Q: The target is a bacterial low-complexity protein, possibly a single domain of it.

Target sequence: MSDLTRKDVIMILATTETARLTGVDLSGLDLSGLNFAGANLIRADLSGTDLTNAYMRHCVLEEADLEGAILVNANFRDANLKGCNLKGAQLQGANLTDANLSGVELDAMQKEQAKGVWLP

Starting nanobody: QVQLVESGGGLVQAGGSLRLSCAASGYISSSYIFGWYRQAPGKERELVAGIGWSSSRTYYADSVKGRFTISRDNAKNTVYLQMNSLKPEDTAVYYCAARDVVDLSRMYWGQGTQVTVSS

Predicted starting complex, target first:
Amino acid sequence: MSDLTRKDVIMILATTETARLTGVDLSGLDLSGLNFAGANLIRADLSGTDLTNAYMRHCVLEEADLEGAILVNANFRDANLKGCNLKGAQLQGANLTDANLSGVELDAMQKEQAKGVWLP
Amino acid sequence: QVQLVESGGGLVQAGGSLRLSCAASGYISSSYIFGWYRQAPGKERELVAGIGWSSSRTYYADSVKGRFTISRDNAKNTVYLQMNSLKPEDTAVYYCAARDVVDLSRMYWGQGTQVTVSS
């Protein structure tokens, strides 16, 4: 579980041009509704994190851990999710249009939940 | 390895102004962010304002918007808080804090400076 608070994350997002959260432990946090647009979350730990309604457009999430994350209505349009772990993640209404999903496994329920999924 | 020293606190009448300074020493990379926090007796420490070391982006708590301005001078390794239109409710110990966002396990704190606003 992360030692950071929601307010810590809000301050980081508010005071940087592009939030650099590479490898950061954000697990278990309530980060719902926050604007992560363009943030670097490469290999971040987002397991069990609540990202309901989060704005994640253009984020780089390569190899990030989203196991069990709540991604309900999160906007991942144009995000790079290459190789991330989405096992057990809730994707109801999540927008994955034009997201890079190379190397990502989605079960049948997750594919049905999300919007904009085009898996080869 | 970052040390922070606040200065500029004092006693001021309501409606007055103070300027706090936070002098940083040690290595400050471009990924640092700085914040001003305050703690009144018996209350939780609260974030007042924030600024990135390499960014023009700032944060202000609603209670201080329009009255307080955070700024920095990278050449002097110093962050400032200009406090205008001070109210008795602004009375608190003010702390400077810094964090490298690439190493979020550690937050550096100054010792604080007292601001007292009399009516």

A: All structures and binding outcomes here are computer predictions, not measurements.

Q: Numbering each chain sequentially, the binder's G35 in CDR1 grazes target M11. Does G35->K leave predicted affinity intact?

A: No, it drops sharply, with no reliable binding pose. A long, charged lysine probably fits poorly beside that hydrophobic methionine.

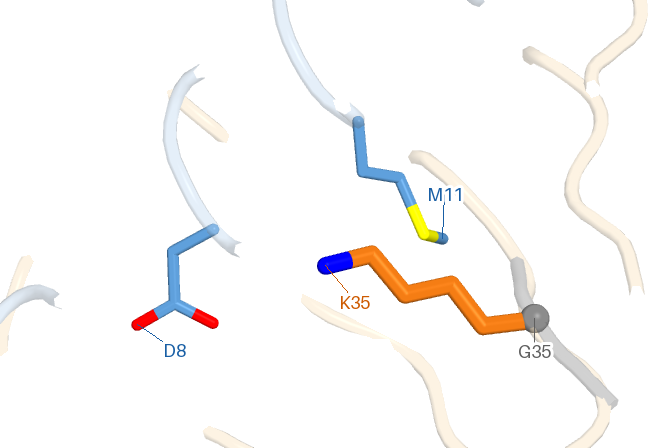
G35->K overlaid on the earlier pose near D8 and M11, with old side chains gray, new ones orange and target residues blue. Throughout, dashed lines are the polar contacts of just the one model drawn; only those that persist from model to model count as bonds in the text.

Q: G52 in CDR2 shares a backbone hydrogen bond with target T15, and V101 in CDR3 rests against target I12. Up, down or flat: predicted binding after G52->E and V101->L?

A: Far down, with no dependable pose. Glutamate may crowd the close backbone approach, though neither mutation is isolated.

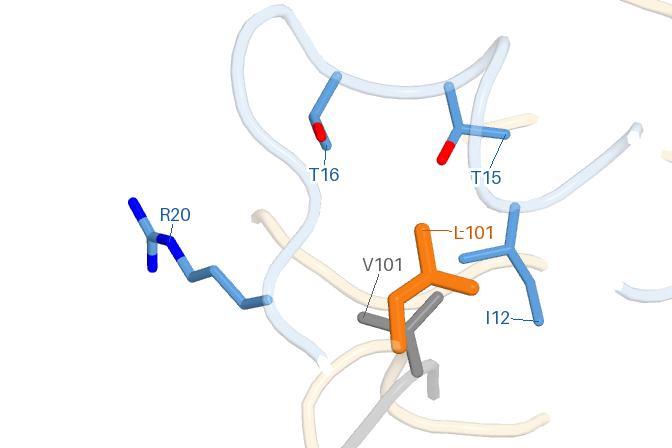
V101->L with target I12, T15, T16 and R20.

Q: I33 in CDR1 lies against target M11 and I12, while V102 in CDR3 brushes target R20. Do I33->T and V102->P weaken predicted binding?

A: Yes, greatly, and the complex becomes uncertain. Lost hydrophobic contact or a stiffened CDR3 could be responsible.

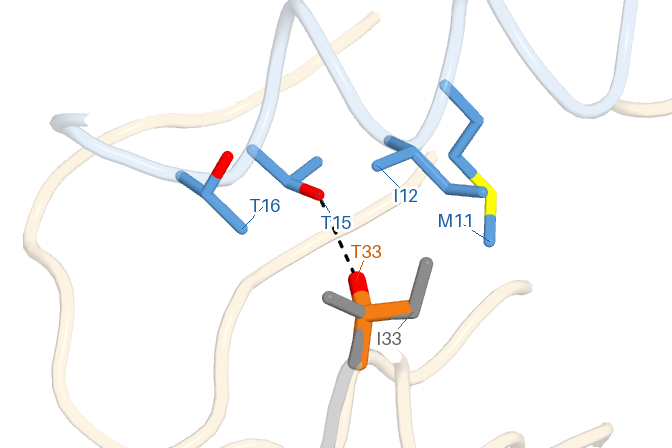
I33->T with target M11, I12, T15 and T16.

Q: In CDR2, S56 grazes target E17, and R57 lies along target A14 to E17, hydrogen-bonding to the backbone of L13, A14 and T16. Do S56->P, R57->K, V101->L and V102->A leave predicted affinity intact?

A: Yes, it is about the same, and the start remains the best design so far. K57 covers the same stretch but keeps only the T16 hydrogen bond. P56 still grazes E17, L101 meets I12, and A102 has no steady contact. Leucine's tolerance here points toward G52->E as the earlier problem.

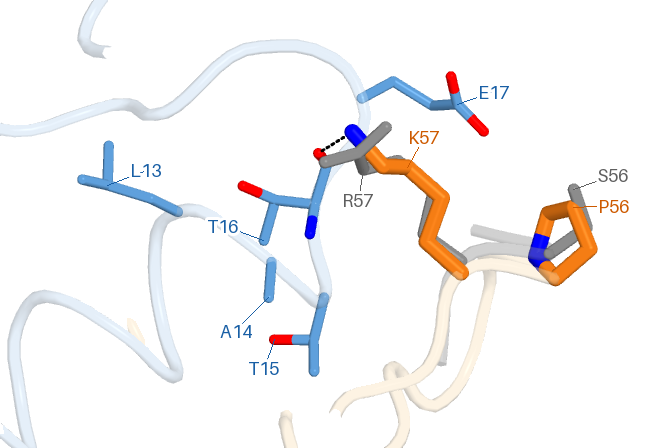
R57->K and S56->P with target L13 to E17.

Q: Up, down or flat: predicted binding after I33->L, beside target M11 and I12, and R57->F, along target L13 to E17?

A: Steeply down, without a credible pose. Phenylalanine's side chain cannot donate hydrogen bonds to the target backbone, though leucine's different branching may also matter.

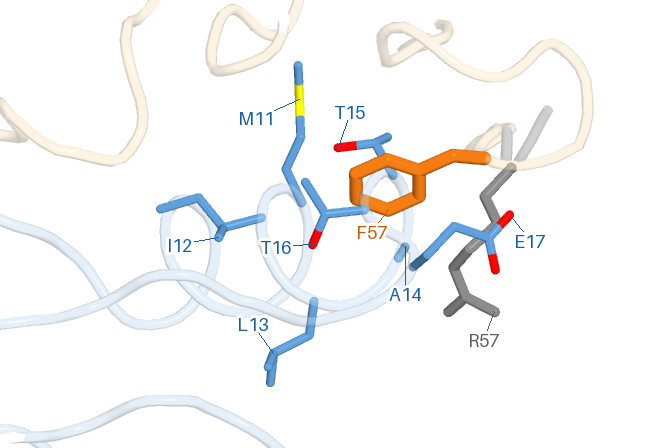
R57->F overlaid on the earlier pose, with target L13 to E17.

Q: In CDR3, R99 forms a salt bridge with target D8, and L104 sits against target L4, I12 and V24. Do G35->R, R99->Y, V101->N and L104->F weaken predicted binding?

A: Yes, severely, and no clear pose emerges. Tyrosine cannot form the salt bridge, and arginine resembles the lysine tried at 35, but the blame cannot be divided.

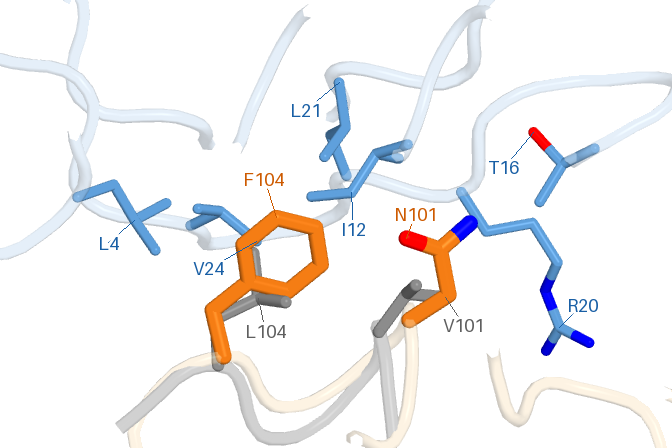
L104->F and V101->N overlaid on the earlier pose, with target L4, I12, T16 and V24.

Q: In CDR2, G50 lightly contacts target M11 and T15, and Y59 leans on target I10 and A14. Do G50->V and Y59->F leave predicted affinity intact?

A: No, it falls a long way, with no settled pose. Valine may need more room than position 50 offers, or the tyrosine hydroxyl may matter.

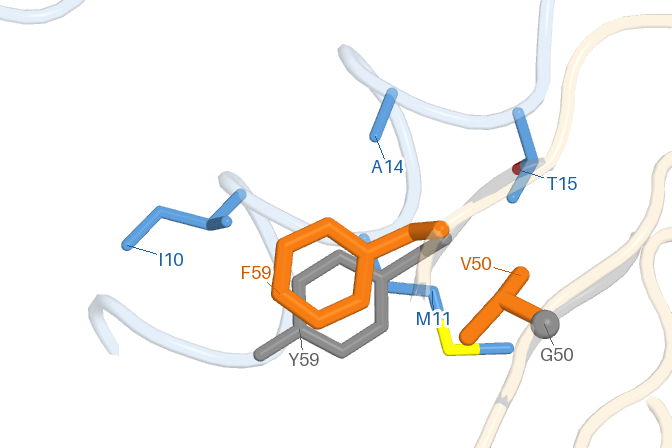
Y59->F and G50->V overlaid on the earlier pose, with target I10, M11, A14 and T15.

Q: Up, down or flat: predicted binding after R57->K alone, changing the side chain along target L13 to E17?

A: Up, making this the best design so far. Lysine still lies along A14 to E17 and bonds to the T16 backbone. It loses the L13 and A14 hydrogen bonds, so the contacts do not explain the gain. Its earlier companion mutations apparently offset the benefit.

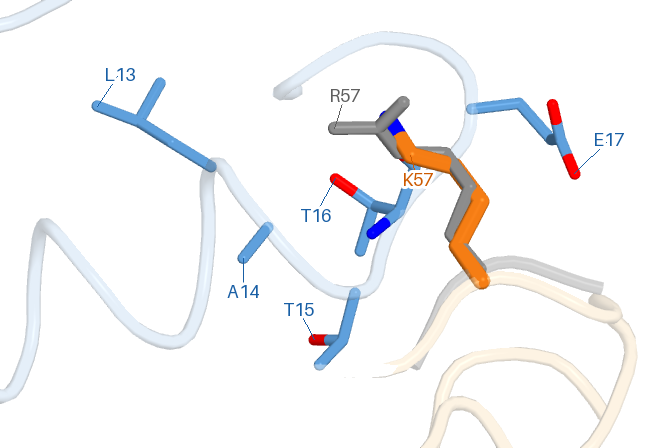
R57->K with target L13 to E17.

Q: With K57 kept, S55 in CDR2 hydrogen-bonds to the target's T15 backbone and touches E17. L104 meets target L4, I12 and V24. Do S55->T and L104->P weaken predicted binding?

A: No, they strengthen it, and both carry forward in the best design so far. T55 keeps the hydrogen bond and contacts T16 instead of E17. P104 retains L4 and V24, and binder R99 now also presses against target D8. Threonine's extra methyl or proline's rigidity might help.

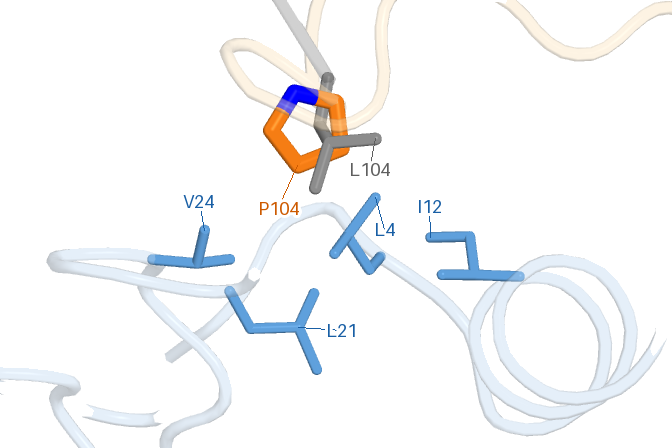
L104->P with target L4, I12, L21 and V24.

Q: K57 follows target A14 to E17, Y59 meets I10 and A14, R99 pairs with D8, and P104 covers L4 and V24. Do K57->T, Y59->F, R99->Y and P104->K leave predicted affinity intact?

A: No, it plunges, leaving no trustworthy pose. Removing the salt bridge and putting a charge on a hydrophobic patch are both plausible causes.

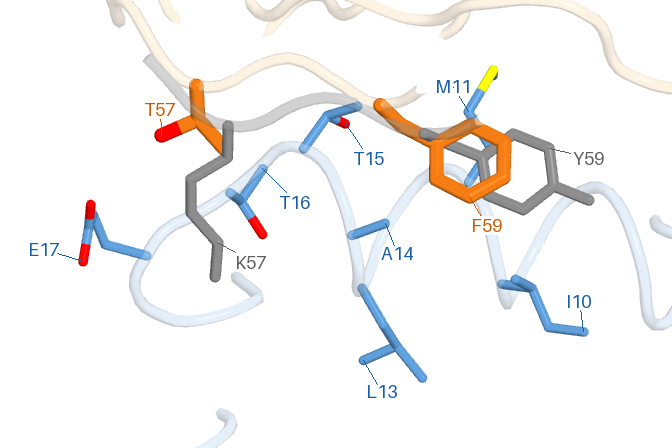
K57->T and Y59->F with target I10, A14, T16 and E17.

Q: I51 in CDR2 skims target T15, as V102 does target R20. Up, down or flat: predicted binding after I51->Y, Y59->Q, V102->I and P104->L?

A: Far down, with no convincing pose. Leucine at 104 served in earlier designs, so suspicion falls more on the bulk added at 51 or the ring lost at 59.

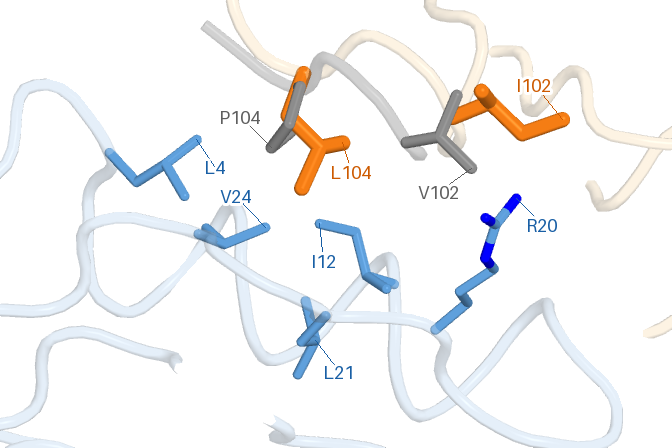
P104->L and V102->I with target L4, I12, R20 and V24.

Q: G50 and G52 now both sit lightly against target T15, and S105 in CDR3 grazes target L4. Do G50->A, G52->A, Y59->L and S105->N weaken predicted binding?

A: Yes, heavily, and the pose is unresolved. Even methyl groups may crowd the glycine sites, though Y59's ring against target I10 and A14 is lost too.

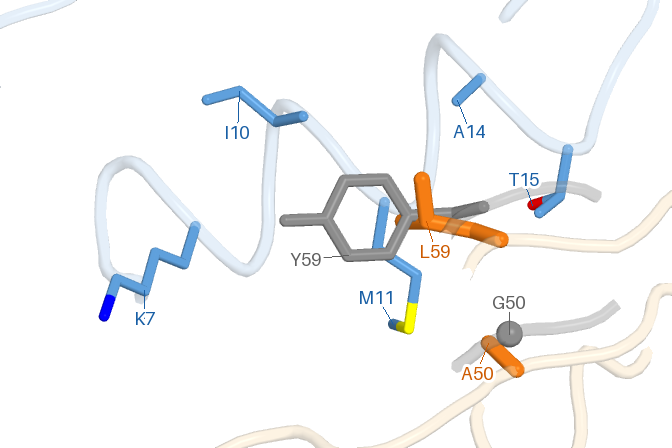
Y59->L and G50->A with target I10, M11, A14 and T15.

Q: I33 and V101 both touch target I12, K57 bonds to target T16, and V102 skims target R20. Do I33->V, K57->G, V101->I and V102->I leave predicted affinity intact?

A: No, it drops sharply, with no reliable pose. Three changes are conservative, so removing the lysine side chain is a natural, unproven suspect.

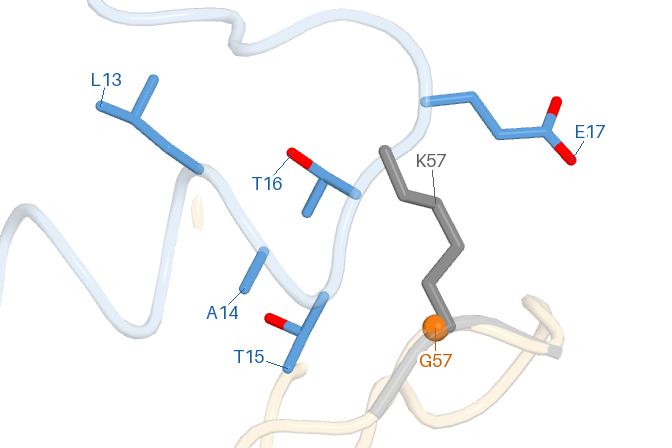
K57->G with target L13 to E17.

Q: Up, down or flat: predicted binding after I33->E alone, beside target M11 and I12?

A: Far down, with no dependable pose. A charged group probably sits badly against these two hydrophobic side chains.

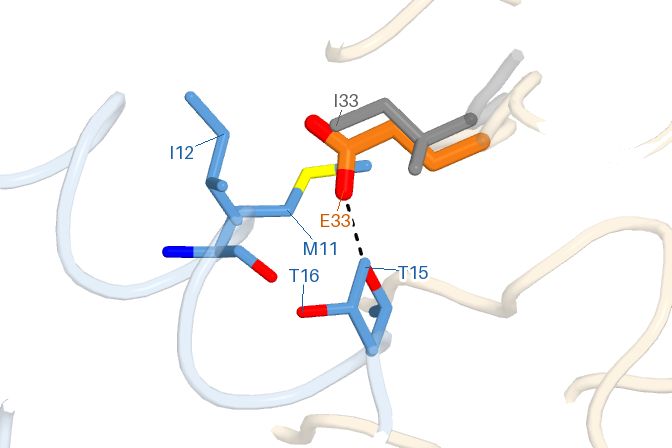
I33->E with target M11, I12, T15 and T16.

Q: Does I33->S, at that same site, weaken predicted binding?

A: Yes, greatly, and the complex is again uncertain. With these neighbors, small polar serine apparently cannot make up for isoleucine's hydrophobic contact.

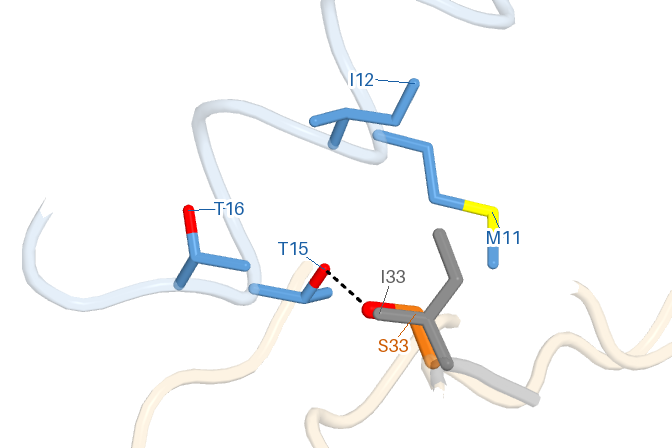
I33->S with target M11, I12, T15 and T16.

Q: R99 presses against target D8 and forms a salt bridge with it. Does R99->K leave predicted affinity intact?

A: No, it falls steeply, without a clear pose. Charge alone seems insufficient, and arginine's reach and forked tip probably suit this aspartate better.

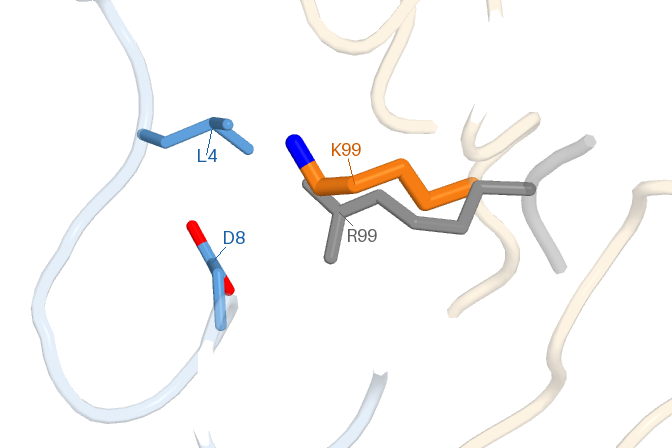
R99->K with target L4 and D8.

Q: S31 in CDR1 and S56 have no steady target contact, I33 meets target M11 and I12, and V101 meets I12. Up, down or flat: predicted binding after S31->D, I33->S, S56->G and V101->T?

A: Far up, and all four are kept. D31 forms a salt bridge with target R20, S33 hydrogen-bonds to target T15, and T101 touches target I12 and T16, while G56 makes no steady contact. Binder V102 now rests on R20 and P104 on I12, although K57 stops packing against A14, T16 and E17.

Since I33->S alone is strongly unfavorable, its effect depends on its companions. The new salt bridge may anchor CDR1 so that serine finds T15, but no single mutation can take the credit.

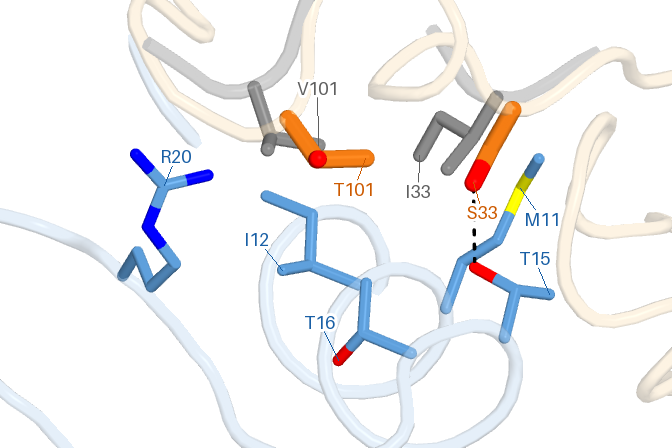
V101->T and I33->S with target M11, I12, T15, T16 and R20.

Q: Which design is best overall?

A: That last one, with a confidently modelled interface and far better predicted binding than the start.

Final sequence: QVQLVESGGGLVQAGGSLRLSCAASGYISSDYSFGWYRQAPGKERELVAGIGWSTGKTYYADSVKGRFTISRDNAKNTVYLQMNSLKPEDTAVYYCAARDTVDPSRMYWGQGTQVTVSS

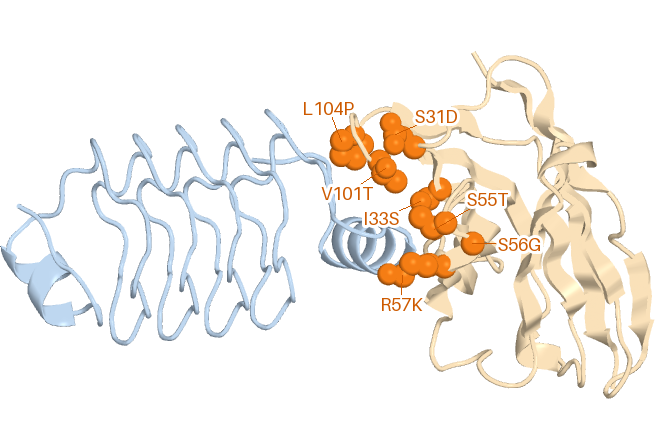
The whole final complex, with the target pale blue, the binder pale orange and side chains differing from the start as orange spheres.

Q: What does this target want from a binder?

A: The predictions favor two salt bridges: arginine specifically at binder position 99 for target D8, and aspartate at 31 for target R20. Hydrophobic contact comes from binder Y59 on target I10 and A14, framework L47 on M11, and P104 on L4, I12 and V24, supported by T101 on I12 and V102 on R20. Around target T15 and T16, they favor hydrogen-bond donors: threonine at 55, lysine over arginine at 57, and serine at 33 when accompanied by D31, G56 and T101.

They disfavor lysine at 35 or 99, and glutamate or an unaccompanied serine at 33. Keeping G50, G52 and Y59 also looks prudent, although these are only ever changed alongside other residues.